User: Which surface does this antibody Fv cover on its target, a carrier domain-containing protein from Paenibacillus?

Target sequence: MLYLNEQVIEETVKNYVKEFDRTTNLLGVTSVRNIIYILTDLENELGFQINDSFVREIKDLTVEKLIEVIPKHLK

Starting antibody: VH: QVQLVQSGAEVKKPGSSVKVSCKASGYTFSSSFIHWVRQAPGQGLEWMGIIYVGSGETYYNQRFKGRVTITADESTSTAYMELSSLRSEDTAVYYCARQELLSAYVEYWGQGTLVTVSS VL: DIVMTQTPLSLSVTPGQPASISCRSSQSLSFPKGINFLHWYLQKPGQSPQLLIYKASDRFSGVPDRFSGSGSGTDFTLKISRVEAEDVGVYYCMQNFDNPQTFGQGTKLEIK

Computed backbone of the complex, before any changes:
């Protein structure tokens, strides 16, 4: 389950960003458009909910932070 | 109803800096992007940069060559844009505009702040 | 940078007549599932810009249905079926497909 979530997160980001590691600041390497799509694709694929609580926990827009926070918001 | 209220007009000398504020109200949480856009007199709109308010992460238009600094204080729902090394061609109305995290578009704009740079 | 080119740059229209504004981008603004990252704004005299159309064809809340948007890829059109006096202002297309986000030059609409 955790491994699968991490793999889905990385593959989803790869659809939008060619070169990154888990600590790359996504706003610095891609557009807001791509960030919106990464988040909405992940919401659909993983079945989590994007709400004010989720947004407050995303202290930076990185794969590492997504991997940390998304599991806390799964339905 | 969302409002973005900007600080008042400023007159500045070349070489100085200006810091414009943008306070969001009617929406008490920082789950959004704030854009800064300027418009020189009689001219079109020029995008300056963006901040993700939750993290403070920014992206700047390279045309400003590091003269722009955008910040936000999520506890007060206020964004700031500072433009340094002002030139006469920086005379413009400066707008802030709000985009929610999952929105594809910018929907609410501040009233604009006239910054006049003259000797 | 994605260059956005509007035509015409100025329109003078008799009230009640249609108007059409073209916006062309130097790169495709289309993304999978046909979503276009092209938006239309109106700046009325003395006012801030206001959103009219987002994602090329979707009307923003409260925008009259006489405004419609169409197009995909690099070619987009804003149409006003019957121009009214309140429609006066400068119309901008804008892309947020890539950074930096960019606007067209604007199209000034005036009443004849």
């Amino acid at each position: 389950m955790l491994y699968l979530n991490e793999q889905v997160i990385e593959e989803t980001v790869k659809n939008y960003v060619k070169e990154f590691d888990r600590t790359t600041n996504l706003l610095g390497v891609t557009s807001v458009r791509n960030i919106i799509y990464i988040l909405t694709d992940l919401e659909n694929e993983l079945g989590f909910q994007i709400n004010d609580s989720f947004v407050r926990e995303i202290k930076d827009l990185t794969v590492e932070k997504l991997i940390e926070v998304i599991p806390k918001h799964l339905k | 109803q969302v409002q973005l209220v900007q600080s008042g007009a400023e007159v500045k000398k070349p070489g100085s800096s200006v810091k414009v504020s943008c306070k969001a109200s009617g929406y008490t949480f920082s789950s959004s992007f704030i854009h800064w856009v300027r418009q020189a007199p009689g001219q079109g709109l020029e995008w300056m940069g963006i901040i993700y308010v939750g993290s403070g992460e920014t992206y700047y238009n390279q045309r400003f060559k590091g003269r722009v600094t955008i910040t936000a204080d999520e506890s007060t729902s206020t964004a700031y844009m500072e433009l340094s090394s002002l030139r006469s061609e920086d005379t413009a109305v400066y707008y802030c505009a709000r985009q929610e995290l999952l929105s594809a578009y910018v929907e609410y704009w501040g009233q604009g702040t006239l910054v006049t740079v003259s000797s | 940078d994605i260059v956005m080119t509007q035509t015409p740059l100025s329109l003078s229209v008799t009230p009640g007549q249609p108007a059409s504004i073209s916006c062309r981008s130097s790169q495709s603004l289309s993304f999978p599932k046909g979503i276009n990252f092209l938006h239309w704004y109106l700046q009325k005299p003395g006012q801030s810009p206001q959103l009219l159309i987002y994602k090329a064809s979707d009307r923003f809340s409260g925008v009259p249905d006489r405004f419609s948007g169409s197009g995909s890829g690099t070619d987009f059109t804003l149409k006003i079926s019957r121009v009214e006096a309140e429609d006066v202002g400068v119309y901008y297309c804008m892309q947020n497909f890539d950074n930096p986000q960019t606007f067209g030059q604007g199209t000034k609409l005036e009443i004849k």

Advisor: The site is a largely helical patch with adjoining loops, mixing hydrophobic, polar and charged side chains. All structures and binding outcomes here are computed, not measured. H: and L: mark the antibody's heavy and light chains, each numbered sequentially, and unprefixed residues are the target's. The starting antibody, our current lead, has no reliably predicted position on the target.

User: How is binding affected by arginine in place of H:Ser55, phenylalanine in place of H:Tyr59 and methionine in place of H:Ser103?

Advisor: Predicted binding strength decreases. These substitutions lengthen two side chains and remove three hydroxyls across CDR-H2 and CDR-H3, but no dependable contacts explain the decline.

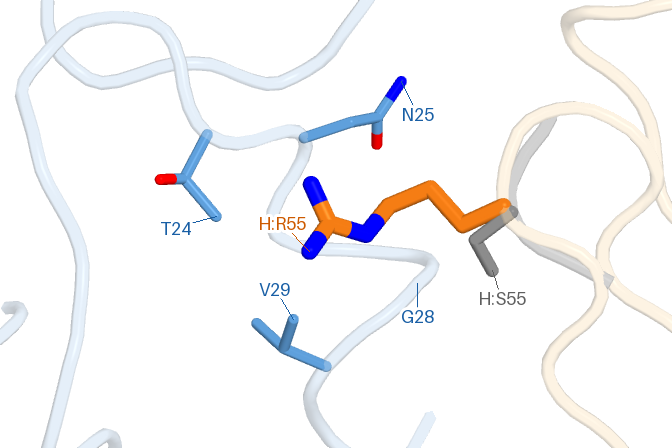
Arginine (orange) in place of H:Ser55 (gray, overlaid on the new pose) is shown near the target's Thr24, Asn25, Gly28 and Val29 (blue). Only one of the repeated predictions is pictured each time, with dashes for its possible hydrogen bonds; a bond that most other predictions lack is treated as absent in the text.

User: Could leucine in place of L:Phe31 cost the binder some grip?

Advisor: Yes, the modelled grip loosens. This CDR-L1 position stays hydrophobic but loses its aromatic ring. The ring may matter, though neither antibody is placed well enough to show how.

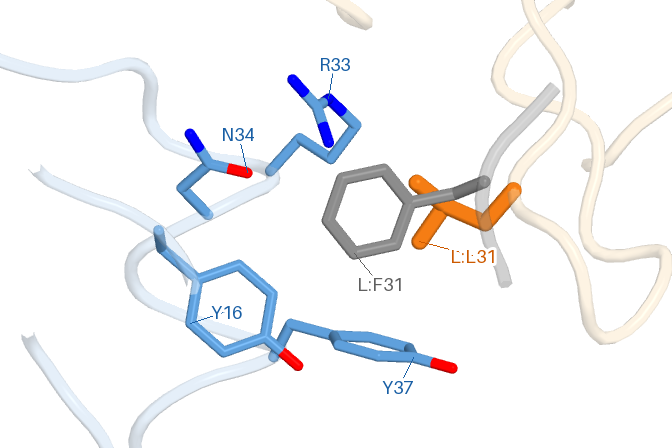
Leucine in place of L:Phe31 appears with Tyr16, Arg33, Asn34 and Tyr37.

User: Can a candidate with tyrosine in place of each of H:Ser31, H:Glu57 and L:Asn99 out-bind the current lead?

Advisor: No, it is predicted to fall short. Extra aromatic rings in CDR-H1, CDR-H2 and CDR-L3 leave the binding orientation unresolved.

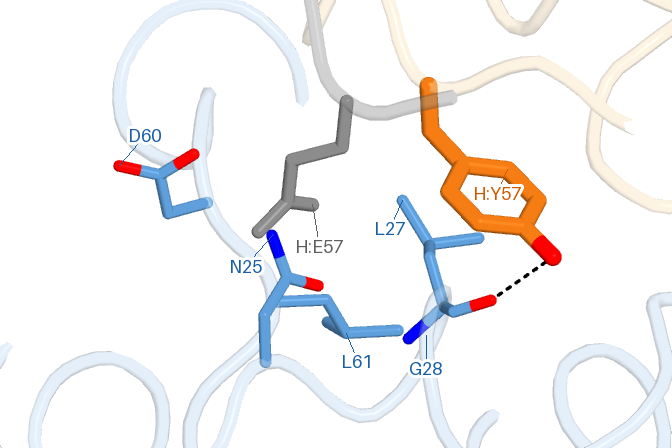
Tyrosine in place of H:Glu57 appears with Asn25, Leu27, Asp60 and Leu61.

User: What is the impact of aspartate in place of H:Ser31, phenylalanine in place of H:Tyr59 and methionine in place of L:Phe37?

Advisor: Computed binding weakens. CDR-H1 gains a negative charge, CDR-H2 loses a hydroxyl and CDR-L1 trades a ring for a flexible chain. Their effects cannot be separated.

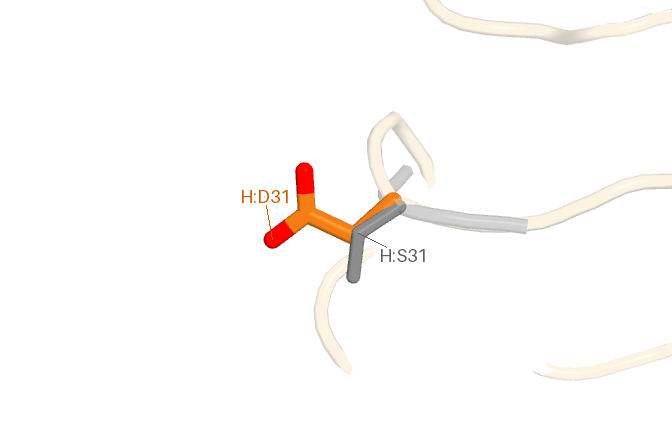
Aspartate in place of H:Ser31 is shown with the old binder overlaid on the new pose.

User: Could threonine in place of H:Ser55, with leucine in place of both L:Phe37 and L:Phe97, loosen the hold?

Advisor: Yes, a looser hold is expected. CDR-H2 gains a methyl group while CDR-L1 and CDR-L3 each lose a ring, and the complex remains too uncertain to interpret.

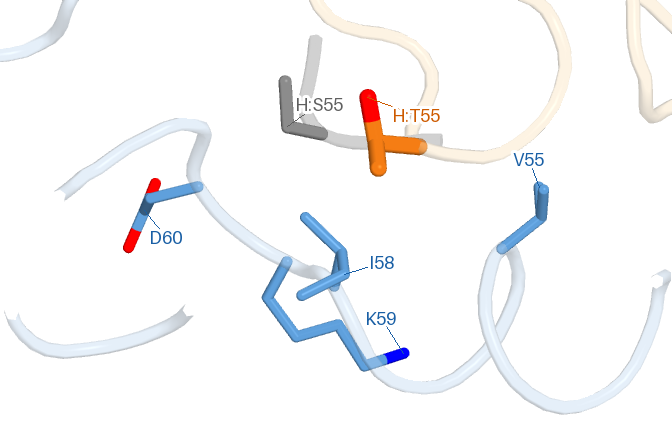
Threonine in place of H:Ser55 appears with Val55, Ile58, Lys59 and Asp60.

User: Can arginine in place of H:Tyr59 beat the current lead?

Advisor: No, its predicted binding falls short. A flexible, positively charged side chain replaces a CDR-H2 aromatic, with no trustworthy contacts to say why that hurts.

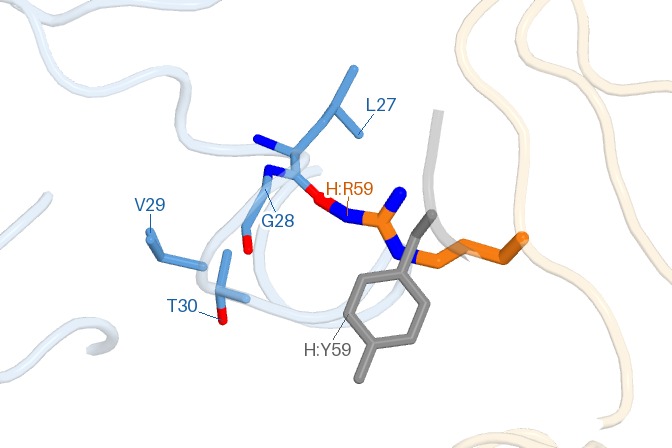
Arginine in place of H:Tyr59 appears with Leu27, Gly28, Val29 and Thr30.

User: What happens with alanine in place of H:Gln99, aspartate in place of H:Leu102 and glutamine in place of L:Phe97?

Advisor: Modelled binding strength decreases. CDR-H3 and CDR-L3 each lose a large hydrophobic side chain, possibly leaving less surface to bury, but the geometry is unsettled.

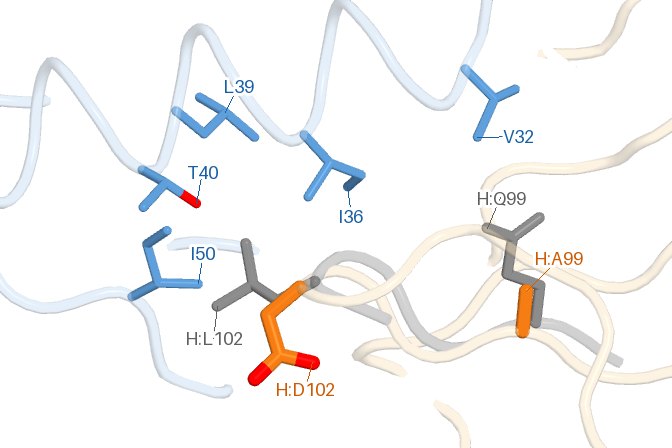
Aspartate in place of H:Leu102 and alanine in place of H:Gln99 appear with Val32, Ile36, Leu39 and Ile50.

User: Could tryptophan in place of L:Phe31, tyrosine in place of L:Ile35 and arginine in place of L:Phe37 cost some grip?

Advisor: Yes, the predicted grip slackens. CDR-L1 becomes bulkier and more positive without finding a clear place on the target.

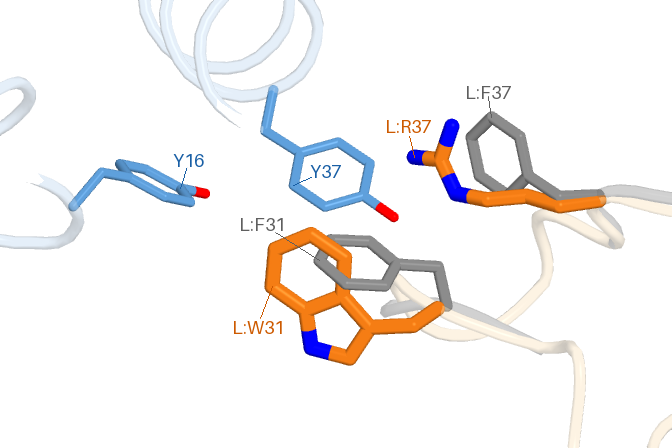
Tryptophan in place of L:Phe31 and arginine in place of L:Phe37 appear with Tyr16 and Tyr37, the old binder overlaid on the new pose.

User: Can valine in place of H:Phe33, serine in place of L:Phe37 and aspartate in place of L:Phe97 outdo the current lead?

Advisor: No, computed binding falls short. Three loops each lose an aromatic ring, and no reliable contacts show which loss matters. The starting antibody remains the current lead.

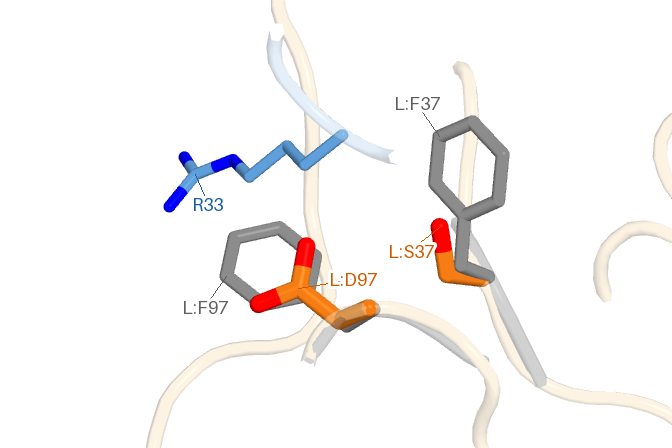
Aspartate in place of L:Phe97 and serine in place of L:Phe37 appear with Arg33, the old binder overlaid on the new pose.

User: What does lysine in place of L:Pro32 do to binding?

Advisor: Predicted binding strength increases, and the antibody now takes a well-defined position. From CDR-L1, the lysine hydrogen-bonds to Tyr16 and lies against both Tyr16 and Tyr37. Its long hydrocarbon stem and polar tip plausibly suit these tyrosines, and removing proline may also free the backbone. This candidate becomes the current lead.

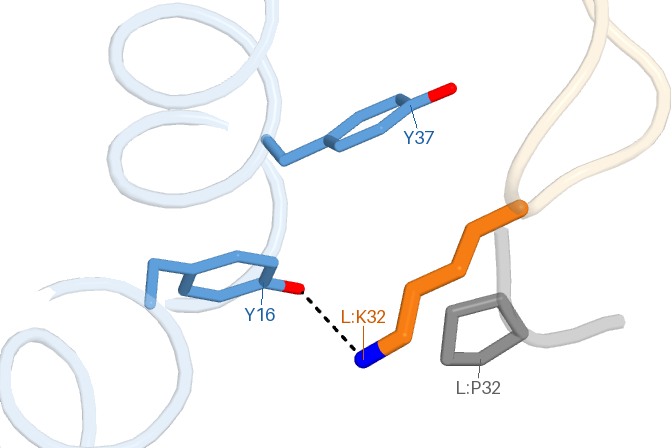
Lysine in place of L:Pro32 appears with Tyr16 and Tyr37.

User: Could glycine in place of H:Glu57, glutamate in place of H:Gln99 and histidine in place of L:Asp98 weaken the grip?

Advisor: Yes, the modelled grip loosens sharply, and the defined pose is lost. In the current lead, H:Glu57 rests against Asn25, Leu27 and Gly28, H:Gln99 grazes Val32, and L:Asp98 forms a salt bridge with Arg33. Removing that packing, putting a charge near hydrophobic Val32 or breaking the bridge could each contribute. None of these substitutions is kept.

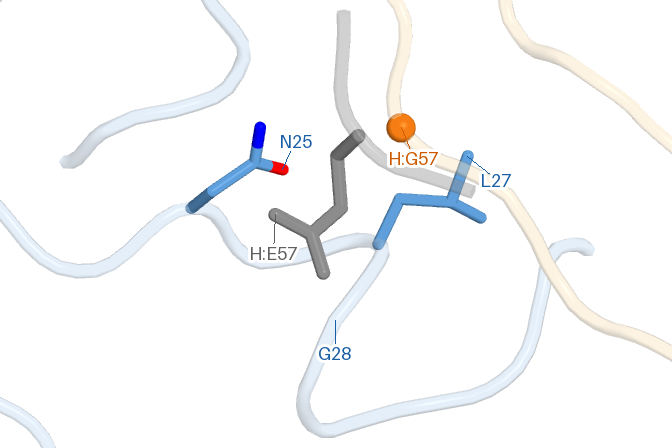
Glycine in place of H:Glu57 appears with Asn25, Leu27 and Gly28.

User: Can threonine in place of H:Ser31, tyrosine in place of H:Phe33 and asparagine in place of L:Lys33 out-bind the current lead?

Advisor: Yes, the predictions say so. In CDR-H1, threonine gives up serine's hydrogen bond to the Val55 backbone but touches Arg56 as well as Val55. Tyrosine keeps the contacts with Leu27 and Val32 and loses Leu61.

In CDR-L1, asparagine drops the lysine's Tyr37 contact and Asp41 salt bridge. However, L:Lys32 now pairs with Asp41, and L:Phe31 gains contact with Arg33, which may compensate. No single substitution can be credited, and all three carry forward.

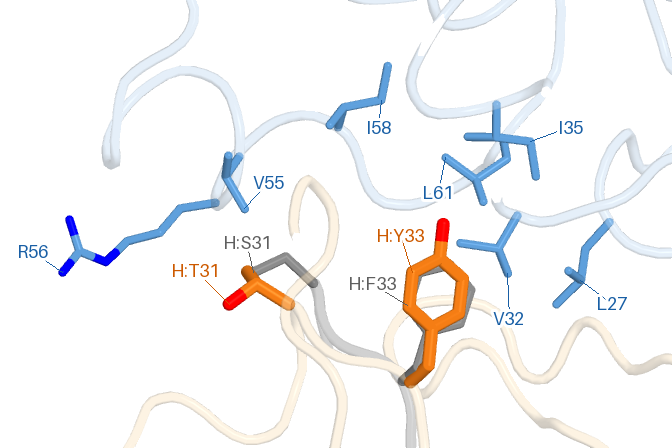
Tyrosine in place of H:Phe33 and threonine in place of H:Ser31 appear with Leu27, Val32, Val55 and Arg56.

User: What is the effect of asparagine in place of H:Thr31, with leucine in place of both L:Lys32 and L:Phe97?

Advisor: Computed binding strength drops steeply, and the placement becomes uncertain. Leucine cannot reproduce the lysine's hydrogen bond to Tyr16 or salt bridge with Asp41, a likely cost. The other substitutions may disturb H:Thr31 against Val55 and Arg56, or the packing and backbone hydrogen bond of L:Phe97 with Arg33. The current lead stands.

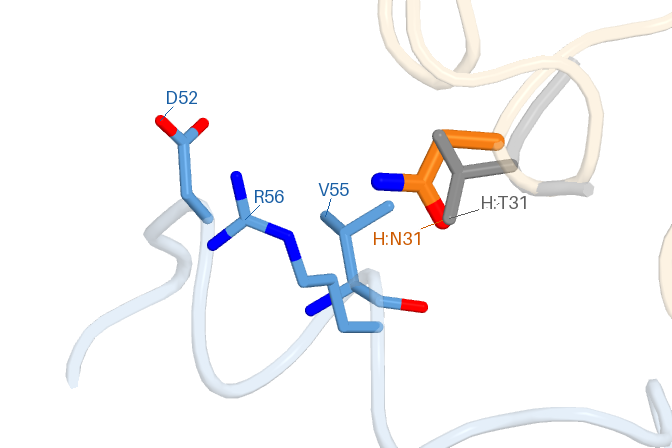
Asparagine in place of H:Thr31, overlaid on the earlier pose, appears with Asp52, Val55 and Arg56.

User: Could alanine in place of H:Glu57, phenylalanine in place of H:Leu101 and tyrosine in place of H:Ala104 cost some grip?

Advisor: No, the predicted grip tightens greatly. In CDR-H3, phenylalanine keeps leucine's contacts with Leu39 and Val55 and adds Ile35. Tyrosine sits against Ile36, which H:Ala104 only brushes, and H:Leu102 now reaches Ile36 too. The larger rings probably cover this hydrophobic surface more fully.

In CDR-H2, alanine keeps Leu27 but loses the Asn25 and Leu61 contacts, including a hydrogen bond. It also removes a negative charge near Asp60, perhaps easing repulsion. Nearby, H:Tyr59 gains Val29, while H:Ser55 loses a backbone hydrogen bond with Lys59. The gain belongs to the three substitutions together, and all join the current lead.

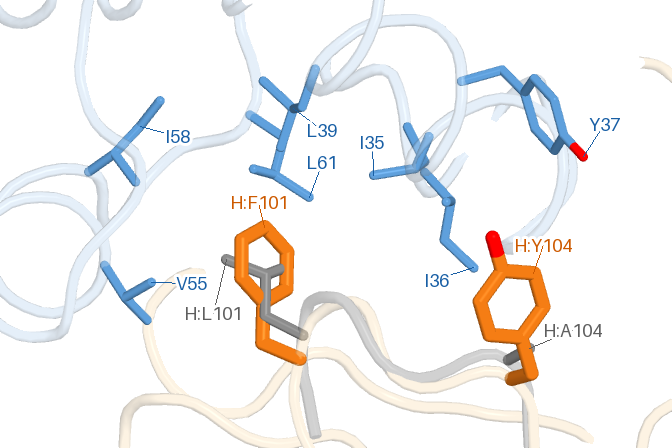
Phenylalanine in place of H:Leu101 and tyrosine in place of H:Ala104 appear with Ile35, Ile36, Leu39 and Val55.

User: Can glutamate in place of H:Phe101 out-bind the current lead?

Advisor: No, it is predicted to fall far short, with no settled pose. The phenylalanine lies among Ile35, Leu39 and Val55, where a carboxylate would presumably shed water without finding a polar partner. Phenylalanine stays.

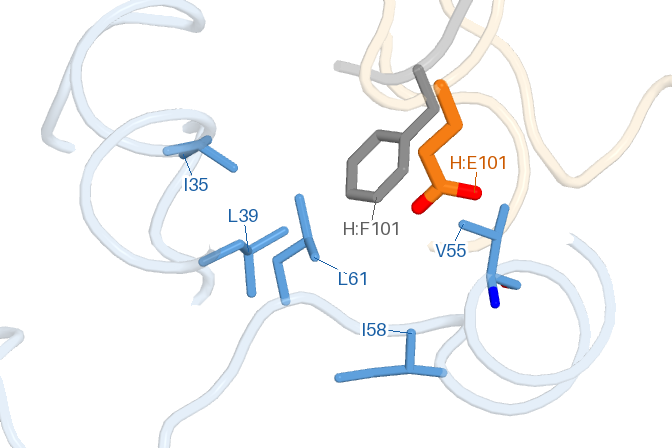
Glutamate in place of H:Phe101 appears with Ile35, Leu39 and Val55.

User: How does binding respond to proline in place of H:Val53, isoleucine in place of H:Val106 and aspartate in place of H:Glu107?

Advisor: Modelled binding strength increases. None of these CDR-H2 and CDR-H3 positions consistently touches the target, before or after. Elsewhere, H:Ile50 gains Leu27, while H:Tyr52 loses Leu27, H:Tyr59 loses Val29 and H:Phe101 loses Ile35. The contacts do not explain the improvement, though altered loop shape might. All three substitutions are kept.

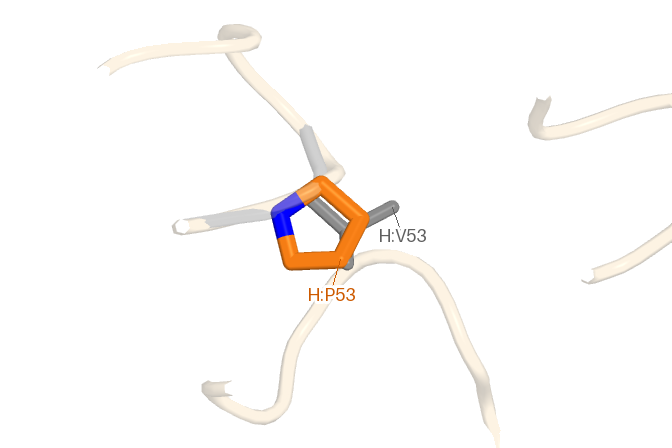
Proline in place of H:Val53 is shown with no target residue close enough to draw.

User: Which design is best overall?

Advisor: That candidate, which is predicted to bind far better than the starting antibody: VH: QVQLVQSGAEVKKPGSSVKVSCKASGYTFSTSYIHWVRQAPGQGLEWMGIIYPGSGATYYNQRFKGRVTITADESTSTAYMELSSLRSEDTAVYYCARQEFLSYYIDYWGQGTLVTVSS VL: DIVMTQTPLSLSVTPGQPASISCRSSQSLSFKNGINFLHWYLQKPGQSPQLLIYKASDRFSGVPDRFSGSGSGTDFTLKISRVEAEDVGVYYCMQNFDNPQTFGQGTKLEIK

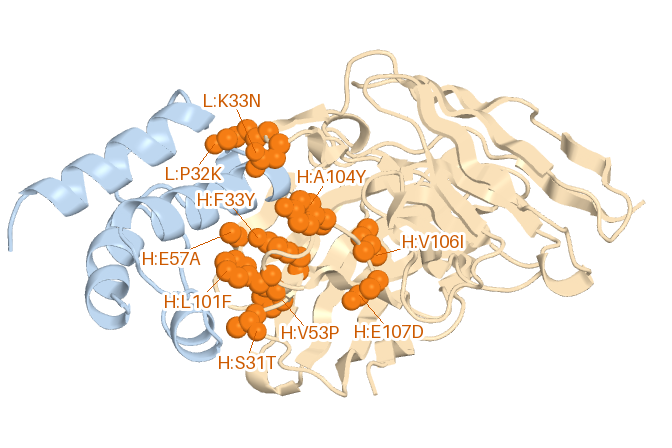
The whole final complex shows the target in pale blue, the binder in pale orange and the side chains that differ from the start as orange spheres.

User: What does this target want from a binder?

Advisor: The predictions favor hydrophobic and aromatic side chains in CDR-H3: H:Phe101 against Leu39 and Val55, H:Leu102 against Ile36, Leu39 and Ile50, and H:Tyr104 against Ile36. H:Tyr33, H:Ile50 and a small, neutral H:Ala57 surround Leu27, while H:Ser55 hydrogen-bonds to Asn25 and H:Thr31 meets Val55.

In the light chain, they favor complementary charges among aromatic rings. L:Lys32 engages Tyr16, Tyr37 and Asp41, and L:Asp98 pairs with Arg33, which is flanked by L:Phe31, L:Phe37 and L:Phe97.

Single substitutions argue against glutamate at H:101, leucine at L:31 and arginine at H:59. Combined substitutions suggest, less directly, avoiding loss of the charges at L:32 and L:98 or the rings at L:37 and L:97.